# Designing a nanobody against a ketosteroid isomerase-like protein

Our target is a ketosteroid isomerase-like protein from Luteibacter. Its site combines a helix, strands and loops, with acidic side chains bordering a hydrophobic patch.

Target sequence: MLIVGTSAVAGECKDAASVVRAMFDAFNRHDAAAMVAAYAPDAELLSPDFCAPRRGHEDVRRTYQALFDDAPDIVDTIDEMVVQGDRVAVLFHSRGTAGGQPFEVPIAAFITVSDGLIVRDRSVFQPSPGACLP

Starting nanobody: EVQLVESGGGQVETGGSLRLSCQASGSTFSSYGLAWFRQRPGKEREFVATIFSLLGVTTYGSSVKGRFTISRDNAKSTVYLQMNSLKPEDTAVYYCYAKRGGYRSWGQGTQVTVSS

Predicted structure:
């Protein structure tokens, strides 16, 4: 019998925390393609930035590529992670520079993993003026 | 492609306020990172403020932080620069700027003159 669940490849696909950490690692490499690979084909992104959920690989790719374009030095640092089964809550900071000035955004994300892929990623942070939130 | 048109410039006394607007036309506005730059007399164009398409990030040049506020209204395809506590050294042509990927677009500029 192949012990797929304990191998580095298989274990990463099944463990919700490992899937989420791999997604953050891809983010910190600014690798939009690797980030897309962490998401299910019909995954939802929910955020104060969007009036409606963004869905699917092309939307995921465009979202993260836009952020990398805006802040080529952006880095996410995980401060805290809580795991319950297939759900992961992450508290983290996004940091970088824009116009030569530092920025820092504290973010909470609630992430659901199914079959080794992110199916839902809901971010919460202080919205900018004109955000689509009620 | 996106076309940017600034308005709201003019003459104001020291300590006064102005609000610049930049109306965008063309491609989807909400996907652009937006910024204001300025060119003071005899100087090169310099960064004033930026607002990301995502995360609600704003940053400001050190000489304007605390006095200027950038904001965006995606429904109106407009970016704003609220300029308070204006000083003579804020006299410049102010340019709206949009960026998405490798694409960059500049407005024509609007003159702001701050008199003593």
């Amino acid at each position: 019998m192949l012990i797929v669940g304990t191998s580095a490849v298989a274990g990463e696909c099944k463990d919700a925390a490992s899937v989420v950490r791999a997604m953050f690692d891809a983010f910190n490499r600014h690798d939009a393609a690797a980030m897309v690979a962490a998401y299910a084909p019909d995954a939802e992104l929910l955020s104060p930035d969007f009036c409606a959920p963004r869905r699917g690989h092309e939307d995921v790719r465009r979202t993260y590529q836009a952020l990398f374009d805006d802040a080529p030095d952006i880095v996410d640092t995980i401060d805290e992670m809580v795991v319950q089964g297939d759900r992961v809550a992450v508290l983290f900071h996004s940091r970088g520079t824009a116009g030569g000035q530092p920025f820092e955004v504290p973010i909470a994300a609630f992430i659901t993993v199914s079959d080794g892929l992110i199916v839902r990623d809901r971010s919460v942070f202080q919205p900018s003026p004109g955000a689509c939130l009620p | 492609e996106v076309q940017l048109v600034e308005s709201g410039g003019g003459q104001v006394e020291t300590g006064g306020s102005l609000r610049l607007s930049c109306q965008a036309s063309g491609s989807t506005f909400s996907s652009y990172g937006l910024a204001w730059f300025r060119q003071r007399p005899g100087k090169e164009r310099e960064f004033v403020a930026t607002i990301f398409s995502l995360l609600g990030v704003t940053t400001y040049g050190s000489s304007v932080k605390g006095r200027f506020t950038i904001s965006r209204d995606n429904a109106k395809s407009t970016v704003y620069l609220q300029m308070n506590s204006l000083k003579p050294e804020d006299t410049a042509v102010y340019y709206c700027y949009a960026k998405r990927g490798g694409y960059r677009s500049w407005g024509q500029g609007t003159q702001v003159t701050v008199s003593s």

Numbering runs sequentially along each chain, not by an antibody scheme. Every verdict on binding, like every structure, comes from computation rather than measurement.

At the start, the binder relies mainly on its CDR2 loop. Its Phe52, Leu54, Leu55 and Val57 cover a patch that includes target Leu67, Phe103 and Phe125, while its Ser53 hydrogen-bonds to target Asp70. Each step makes one or more swaps in the baseline, the best design so far.

Step 1. Will Leu55 to Gly and Thr59 to Arg, both in CDR2, let the binder engage the target more strongly? Prediction: No, far less strongly. In the baseline, Leu55 rests against target Leu67 and Phe125, and Thr59 hydrogen-bonds to the backbone of target Ala98. Glycine removes a hydrophobic side chain, and arginine may be too long for threonine's place. The variant cannot be placed reliably on the target, and either swap could be responsible.

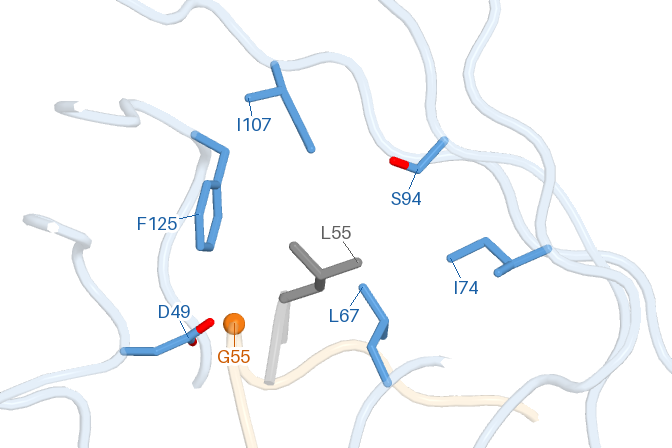
Leu55 to Gly, laid onto the baseline pose near target Leu67 and Phe125, with the old side chain gray, the new residue orange and target residues blue. Here and below, any dashes link polar atoms that lie close in one sampled model; only those that persist from model to model count as bonds in the text.

Step 2. What is your verdict on Leu54 to Gly, Leu55 to Tyr, Val57 to Ile and Thr59 to Glu: a help, a hindrance, or neither for binding? Prediction: A large hindrance. Baseline Leu54 touches target Asp49, Phe50, Thr63 and Leu67, while Val57 meets target Phe103. No trustworthy pose emerges, but lost packing at 54, extra bulk at 55 and 57, and a new charge at 59 could all contribute.

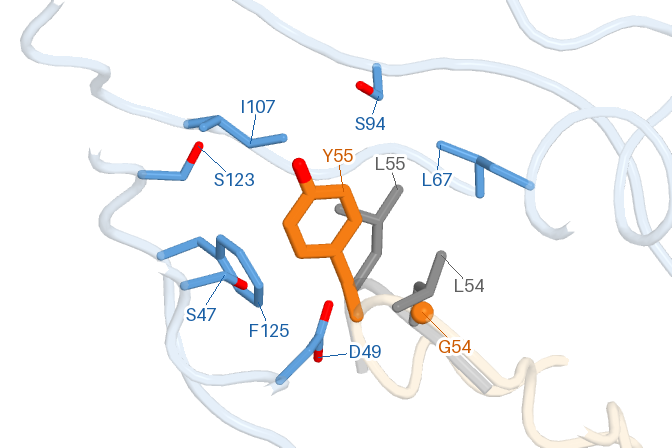
Leu55 to Tyr and Leu54 to Gly, overlaid on the baseline pose near target Asp49, Leu67 and Phe125.

Step 3. Would Val57 to Pro be a step backward for this binder? Prediction: Yes, binding worsens sharply. Valine lies against target Phe103, whereas the proline variant has no dependable pose. Proline is also nonpolar, but it restricts the backbone and lacks an amide hydrogen, so it may distort CDR2.

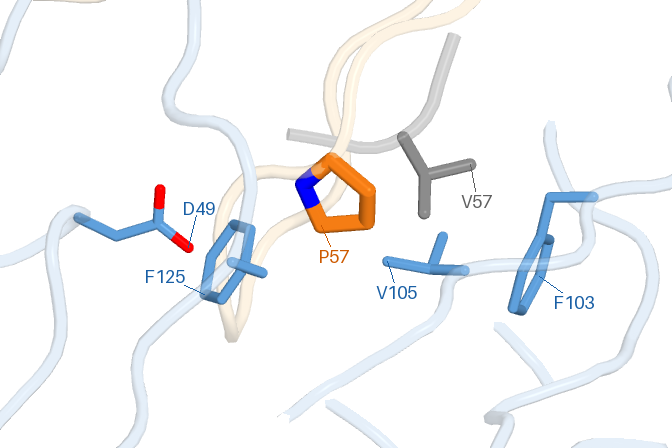
Val57 to Pro, with target Phe103, Val105 and Phe125.

Step 4. Up, down, or flat: binding after Ser31 to Glu in CDR1 and Tyr103 to Asp in CDR3? Prediction: Up. Neither binder position keeps a lasting contact with the target, before or after. Binder Thr50 now meets target Ala98, but the contacts do not really explain the gain or say which swap matters. Both enter the baseline.

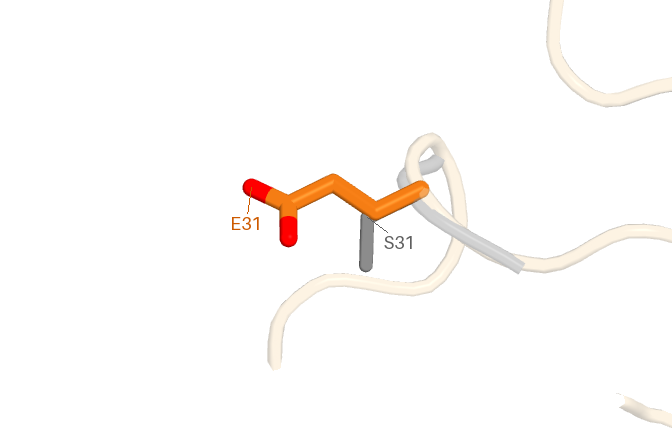
Ser31 to Glu, with no target residue near enough to draw.

Step 5. Can you tell me whether the Gly33 to Ser variant binds less or more avidly than the baseline? Prediction: Less avidly. This CDR1 glycine only grazes target Asp70, and serine hydrogen-bonds to it. Binder Ser30 and Asn74 gain hydrogen bonds too. However, binder Phe47 leaves target Gly99, and target Ala98 loses its packing with Thr50 and its hydrogen bond with Thr59. Those losses may outweigh the gains.

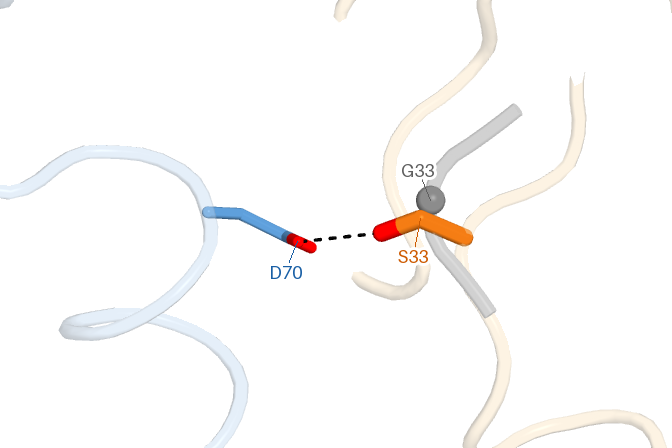
Gly33 to Ser beside target Asp70.

Step 6. Will Phe52 to His in CDR2 and Gly101 to Tyr in CDR3 let the binder engage the target more strongly? Prediction: No, much less strongly. Phe52 sits among target Asp70, Ala71, Ala98 and Phe103, while Gly101 brushes target Asp69. Histidine may be too polar, or tyrosine too large, but the variant's placement is too uncertain to tell.

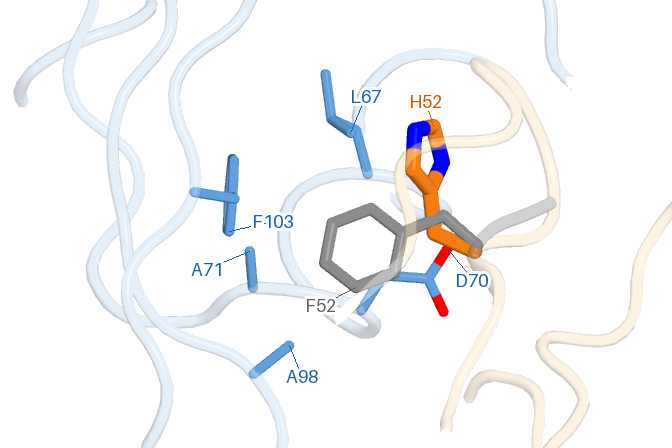
Phe52 to His, superimposed on the baseline pose among target Asp70, Ala71, Ala98 and Phe103.

Step 7. Your verdict, please, on Gly33 to Asp: a help, a hindrance, or neither? Prediction: A severe hindrance. The swap puts a carboxylate where glycine skims target Asp70. Repulsion is a reasonable inference, although there is no reliable pose to show it.

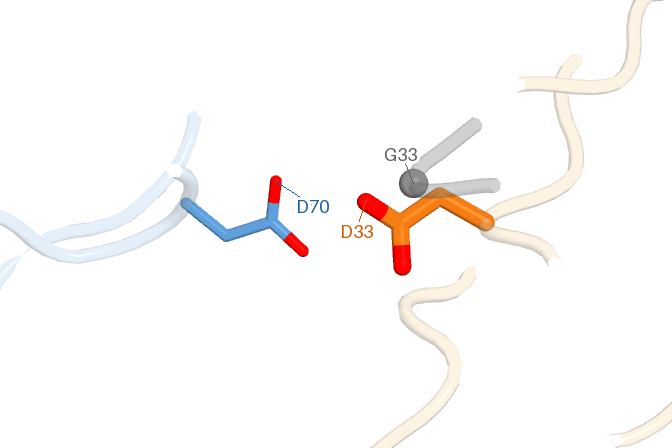
Gly33 to Asp beside target Asp70.

Step 8. Would Phe52 to Gly with Ser53 to Asn set this binder back? Prediction: Yes, binding worsens greatly. Glycine removes the ring that touches target Ala71, Ala98 and Phe103, and asparagine may not reproduce serine's hydrogen bonding to target Asp70. No convincing complex forms, and the swaps' effects cannot be separated.

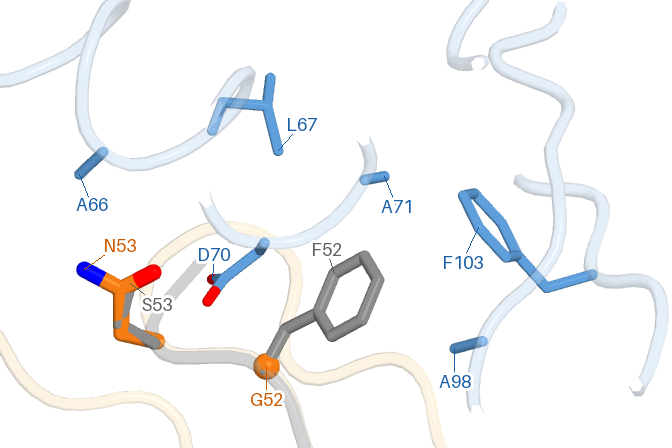
Phe52 to Gly and Ser53 to Asn, laid onto the baseline pose near target Asp70, Ala98 and Phe103.

Step 9. Up, down, or flat: binding after Leu54 to Glu? Prediction: Down. Leucine lies against target Asp49, Thr63 and Leu67. Glutamate keeps the Leu67 contact and forms a salt bridge with the target's Arg54, but it also brings negative charge close to Asp49. That repulsion, along with lost packing between binder Thr59 and target Ala98, may cost more than the bridge returns.

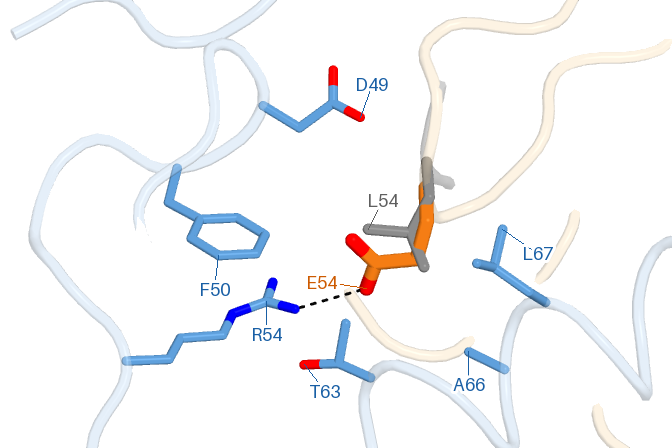
Leu54 to Glu, with target Asp49, Arg54 and Leu67.

Step 10. May I ask whether the variant with Thr50 to Ile and Leu54 to Arg, both in CDR2, binds less or more avidly than the baseline? Prediction: About equally avidly. Isoleucine touches target Ala98, as threonine does. The new arginine lies along target Phe50 and Leu67, forms a salt bridge with Asp49 and hydrogen-bonds to the backbone of Thr63. The cost of taking its charge out of water may offset these gains. Neither swap is kept.

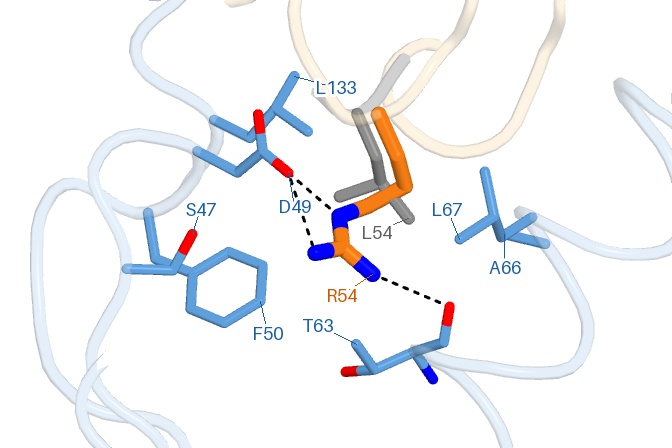
Leu54 to Arg, with target Asp49, Phe50, Thr63 and Leu67.

Step 11. Will Gly33 to Glu let the binder engage the target more strongly? Prediction: No, less strongly. Glycine's faint contact gives way to a negative charge near target Asp70. The penalty is milder than with aspartate, perhaps because the longer side chain has more freedom to ease the repulsion.

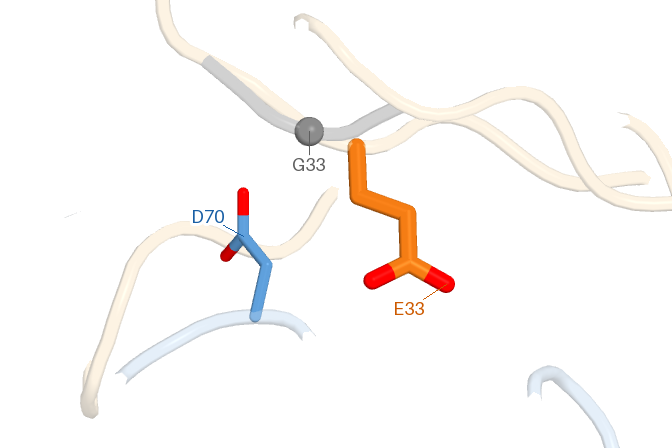
Gly33 to Glu beside target Asp70.

Step 12. How do you judge Ser30 to Ala and Gly33 to Ser in CDR1, with Ser53 to Arg and Thr58 to Ile in CDR2: a help, a hindrance, or neither? Prediction: A help. Arg53 replaces serine's hydrogen bonding to target Asp70 with a salt bridge and leans on target Ala66, while Ser33 hydrogen-bonds to that same aspartate. Ala30 just reaches target Leu133 and Pro134, and position 58 still has no stable contact. Binder Leu54 trades target Thr63 for Ala66 and Leu133. The salt bridge is a tempting explanation, but no variant isolates it. Notice that Ser33, unfavorable alone, is acceptable in this company. All four swaps join the baseline.

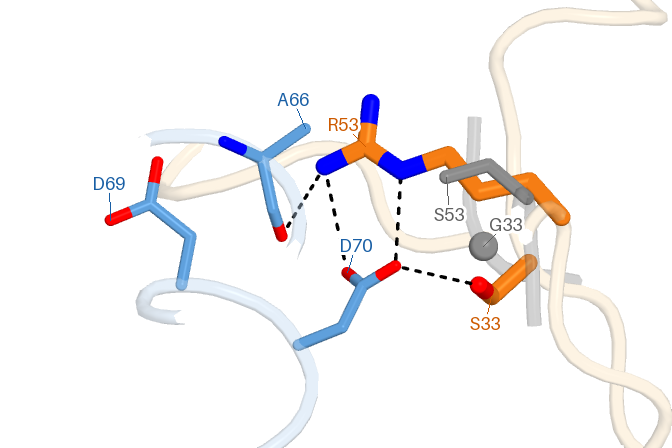
Ser53 to Arg and Gly33 to Ser, with target Ala66, Asp69 and Asp70.

Step 13. Would Phe52 to Leu be a step backward for this binder? Prediction: No, a step forward. Of the ring's target partners, Asp70, Ala71, Ala98 and Phe103, leucine retains only Ala98. Binder Thr59 also stops packing against Ala98, and binder Lys99 loses its hydrogen bond to target Asp69. In exchange, framework Asn74 gains hydrogen bonds to the backbone of target Gly130 and Cys132. A smaller hydrophobic side chain may let the binder settle toward that loop. Leu52 joins the baseline.

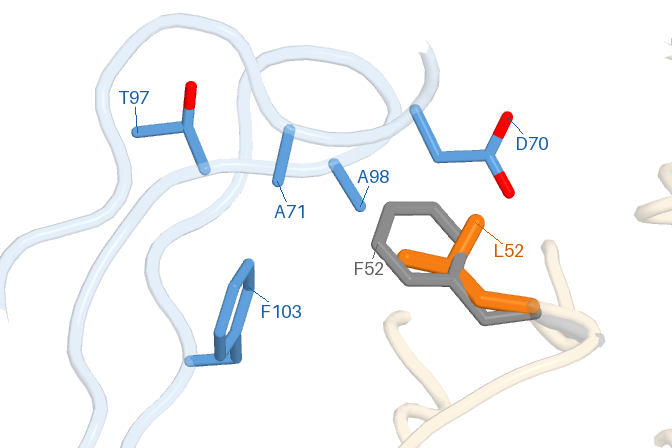
Phe52 to Leu among target Asp70, Ala71, Ala98 and Phe103.

Step 14. Up, down, or flat: binding after Leu52 to Met, Arg53 to Tyr, Val57 to Leu and Gly101 to Arg? Prediction: Far down. Met52 adds contact with target Asp70, Leu57 reaches target Val105, and Arg101 forms a salt bridge with target Asp69. Tyr53 hydrogen-bonds to target Arg54 but gives up the bridge to Asp70. Binder Leu54, Arg72 and Asn74 also lose contacts with the target's Gly130 to Leu133 stretch. The losses seem to dominate, though no single swap can be blamed.

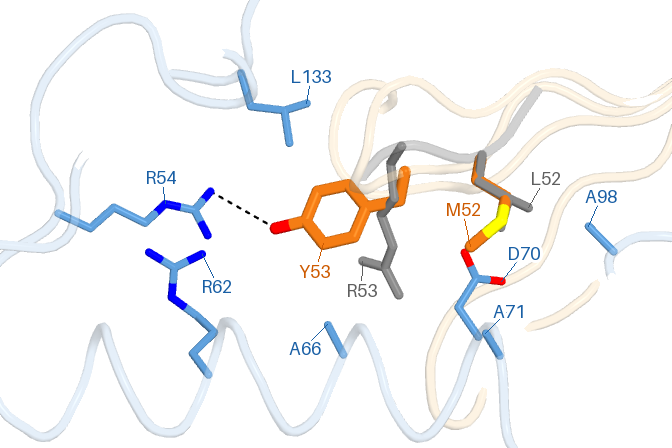
Arg53 to Tyr and Leu52 to Met, with target Arg54, Ala66, Asp70 and Ala98.

Step 15. Does the variant with Arg53 to Tyr and Leu55 to Val bind less or more avidly than the baseline? Prediction: Far less avidly. Tyrosine again exchanges the salt bridge with target Asp70 for a hydrogen bond to target Arg54. Val55 keeps its backbone hydrogen bond to target Asp49 and still touches Leu67, but meets Val105 instead of Phe125. The missing charge, the shorter side chain or both may account for the fall.

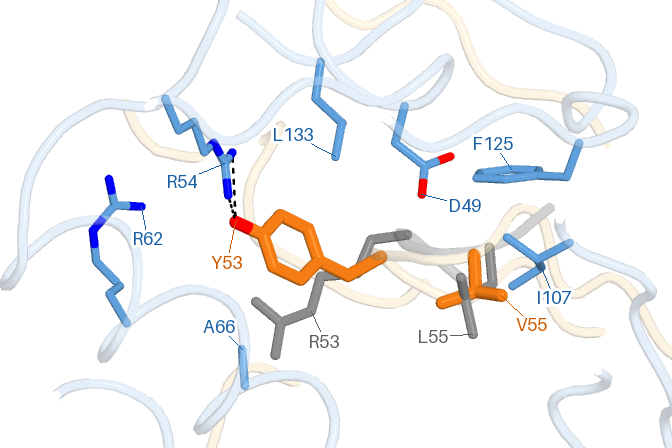
Leu55 to Val and Arg53 to Tyr, with target Asp49, Arg54, Ala66 and Phe125.

Step 16. Will Arg53 to His, Leu54 to Lys, Leu55 to Asn and Ile58 to Asp let the binder engage the target more strongly? Prediction: No, far less strongly. His53 hydrogen-bonds to the target helix backbone but lacks the bridge to Asp70. Lys54 shifts to target Phe50, Thr63 and Tyr64, Asn55 hydrogen-bonds to target Ser94, and Asp58 stays at the fringe. Both leucines' packing against target Leu67 is gone, and framework contacts with target Gly130 and Ala131 are lost. New polar contacts, even a salt bridge from binder Glu31 to target Arg62, apparently cannot compensate.

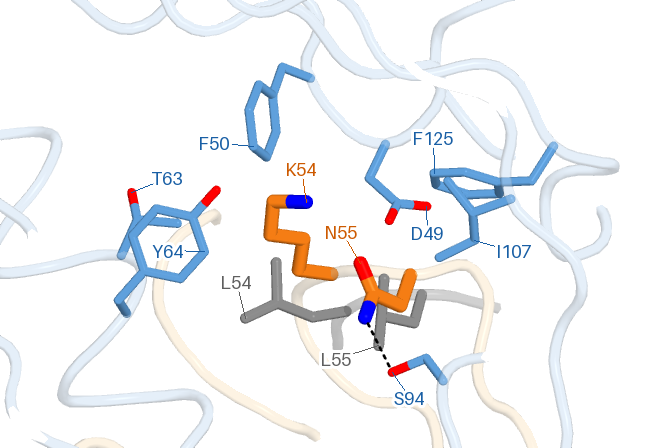
Leu55 to Asn and Leu54 to Lys, with target Phe50, Tyr64, Ser94 and Phe125.

Step 17. Would Ile51 to Arg, Arg53 to His and Thr59 to Ile in CDR2, with Gly101 to Ser in CDR3, be a step backward? Prediction: Yes, binding worsens steeply. Position 51 trades packing against target Ser128 for a hydrogen bond to the backbone of Pro129, and Ser101 bonds to target Asp69. His53 touches target Leu133 instead of Ala66 and Asp70, while Ile59 lacks the hydroxyl that bonds to target Ala98. Losing those polar anchors plausibly contributes, but the swaps are not tested separately.

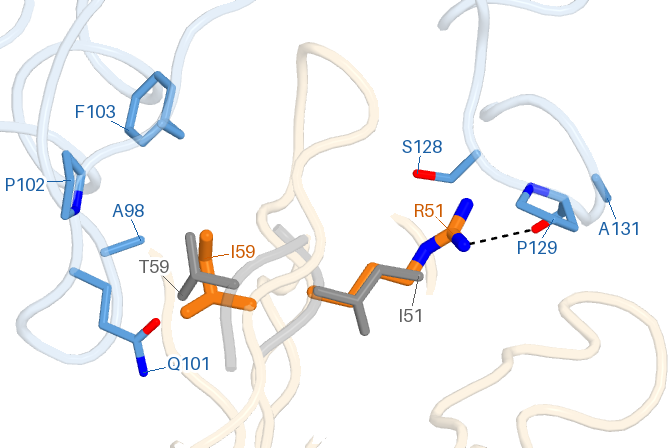
Thr59 to Ile and Ile51 to Arg, with target Ala98, Gln101, Ser128 and Pro129.

The best design overall is the baseline from step 13, predicted to bind far better than the start and with a confidently modelled interface. It carries Ser30 to Ala, Ser31 to Glu, Gly33 to Ser, Phe52 to Leu, Ser53 to Arg, Thr58 to Ile and Tyr103 to Asp.

Final sequence: EVQLVESGGGQVETGGSLRLSCQASGSTFAEYSLAWFRQRPGKEREFVATILRLLGVITYGSSVKGRFTISRDNAKSTVYLQMNSLKPEDTAVYYCYAKRGGDRSWGQGTQVTVSS

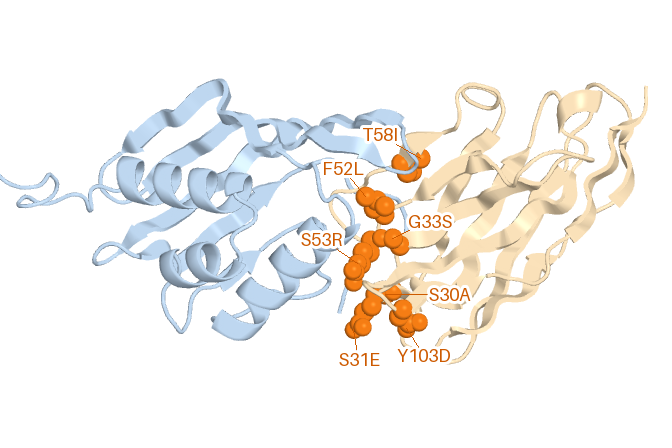
The whole final complex, with the target pale blue, the binder pale orange and the side chains that differ from the start as orange spheres.

So what does this target want from a binder? The predictions favor a largely hydrophobic CDR2: Leu52 against target Ala98, Leu54 and Leu55 over target Leu67, with Leu55 reaching Phe125, and Val57 against target Phe103. At 52, leucine outperforms phenylalanine, the only gain traced to a single swap. Position 54 appears to tolerate arginine, at least alongside Ile50.

Around that core, the predictions favor polar anchors: Arg53 and Ser33 together at target Asp70, Thr59 at the backbone of target Ala98, and framework Asn74 along the backbone of target Gly130 to Cys132. Every variant that replaces Arg53 fares much worse, although each carries other swaps too.

They disfavor acidic side chains at binder positions 33 and 54, which face target aspartates, as well as proline at 57 and combinations that put glycine or polar side chains at 52 or 55. A new hydrogen bond or salt bridge is not enough to improve predicted binding, so weigh each against the contacts it displaces.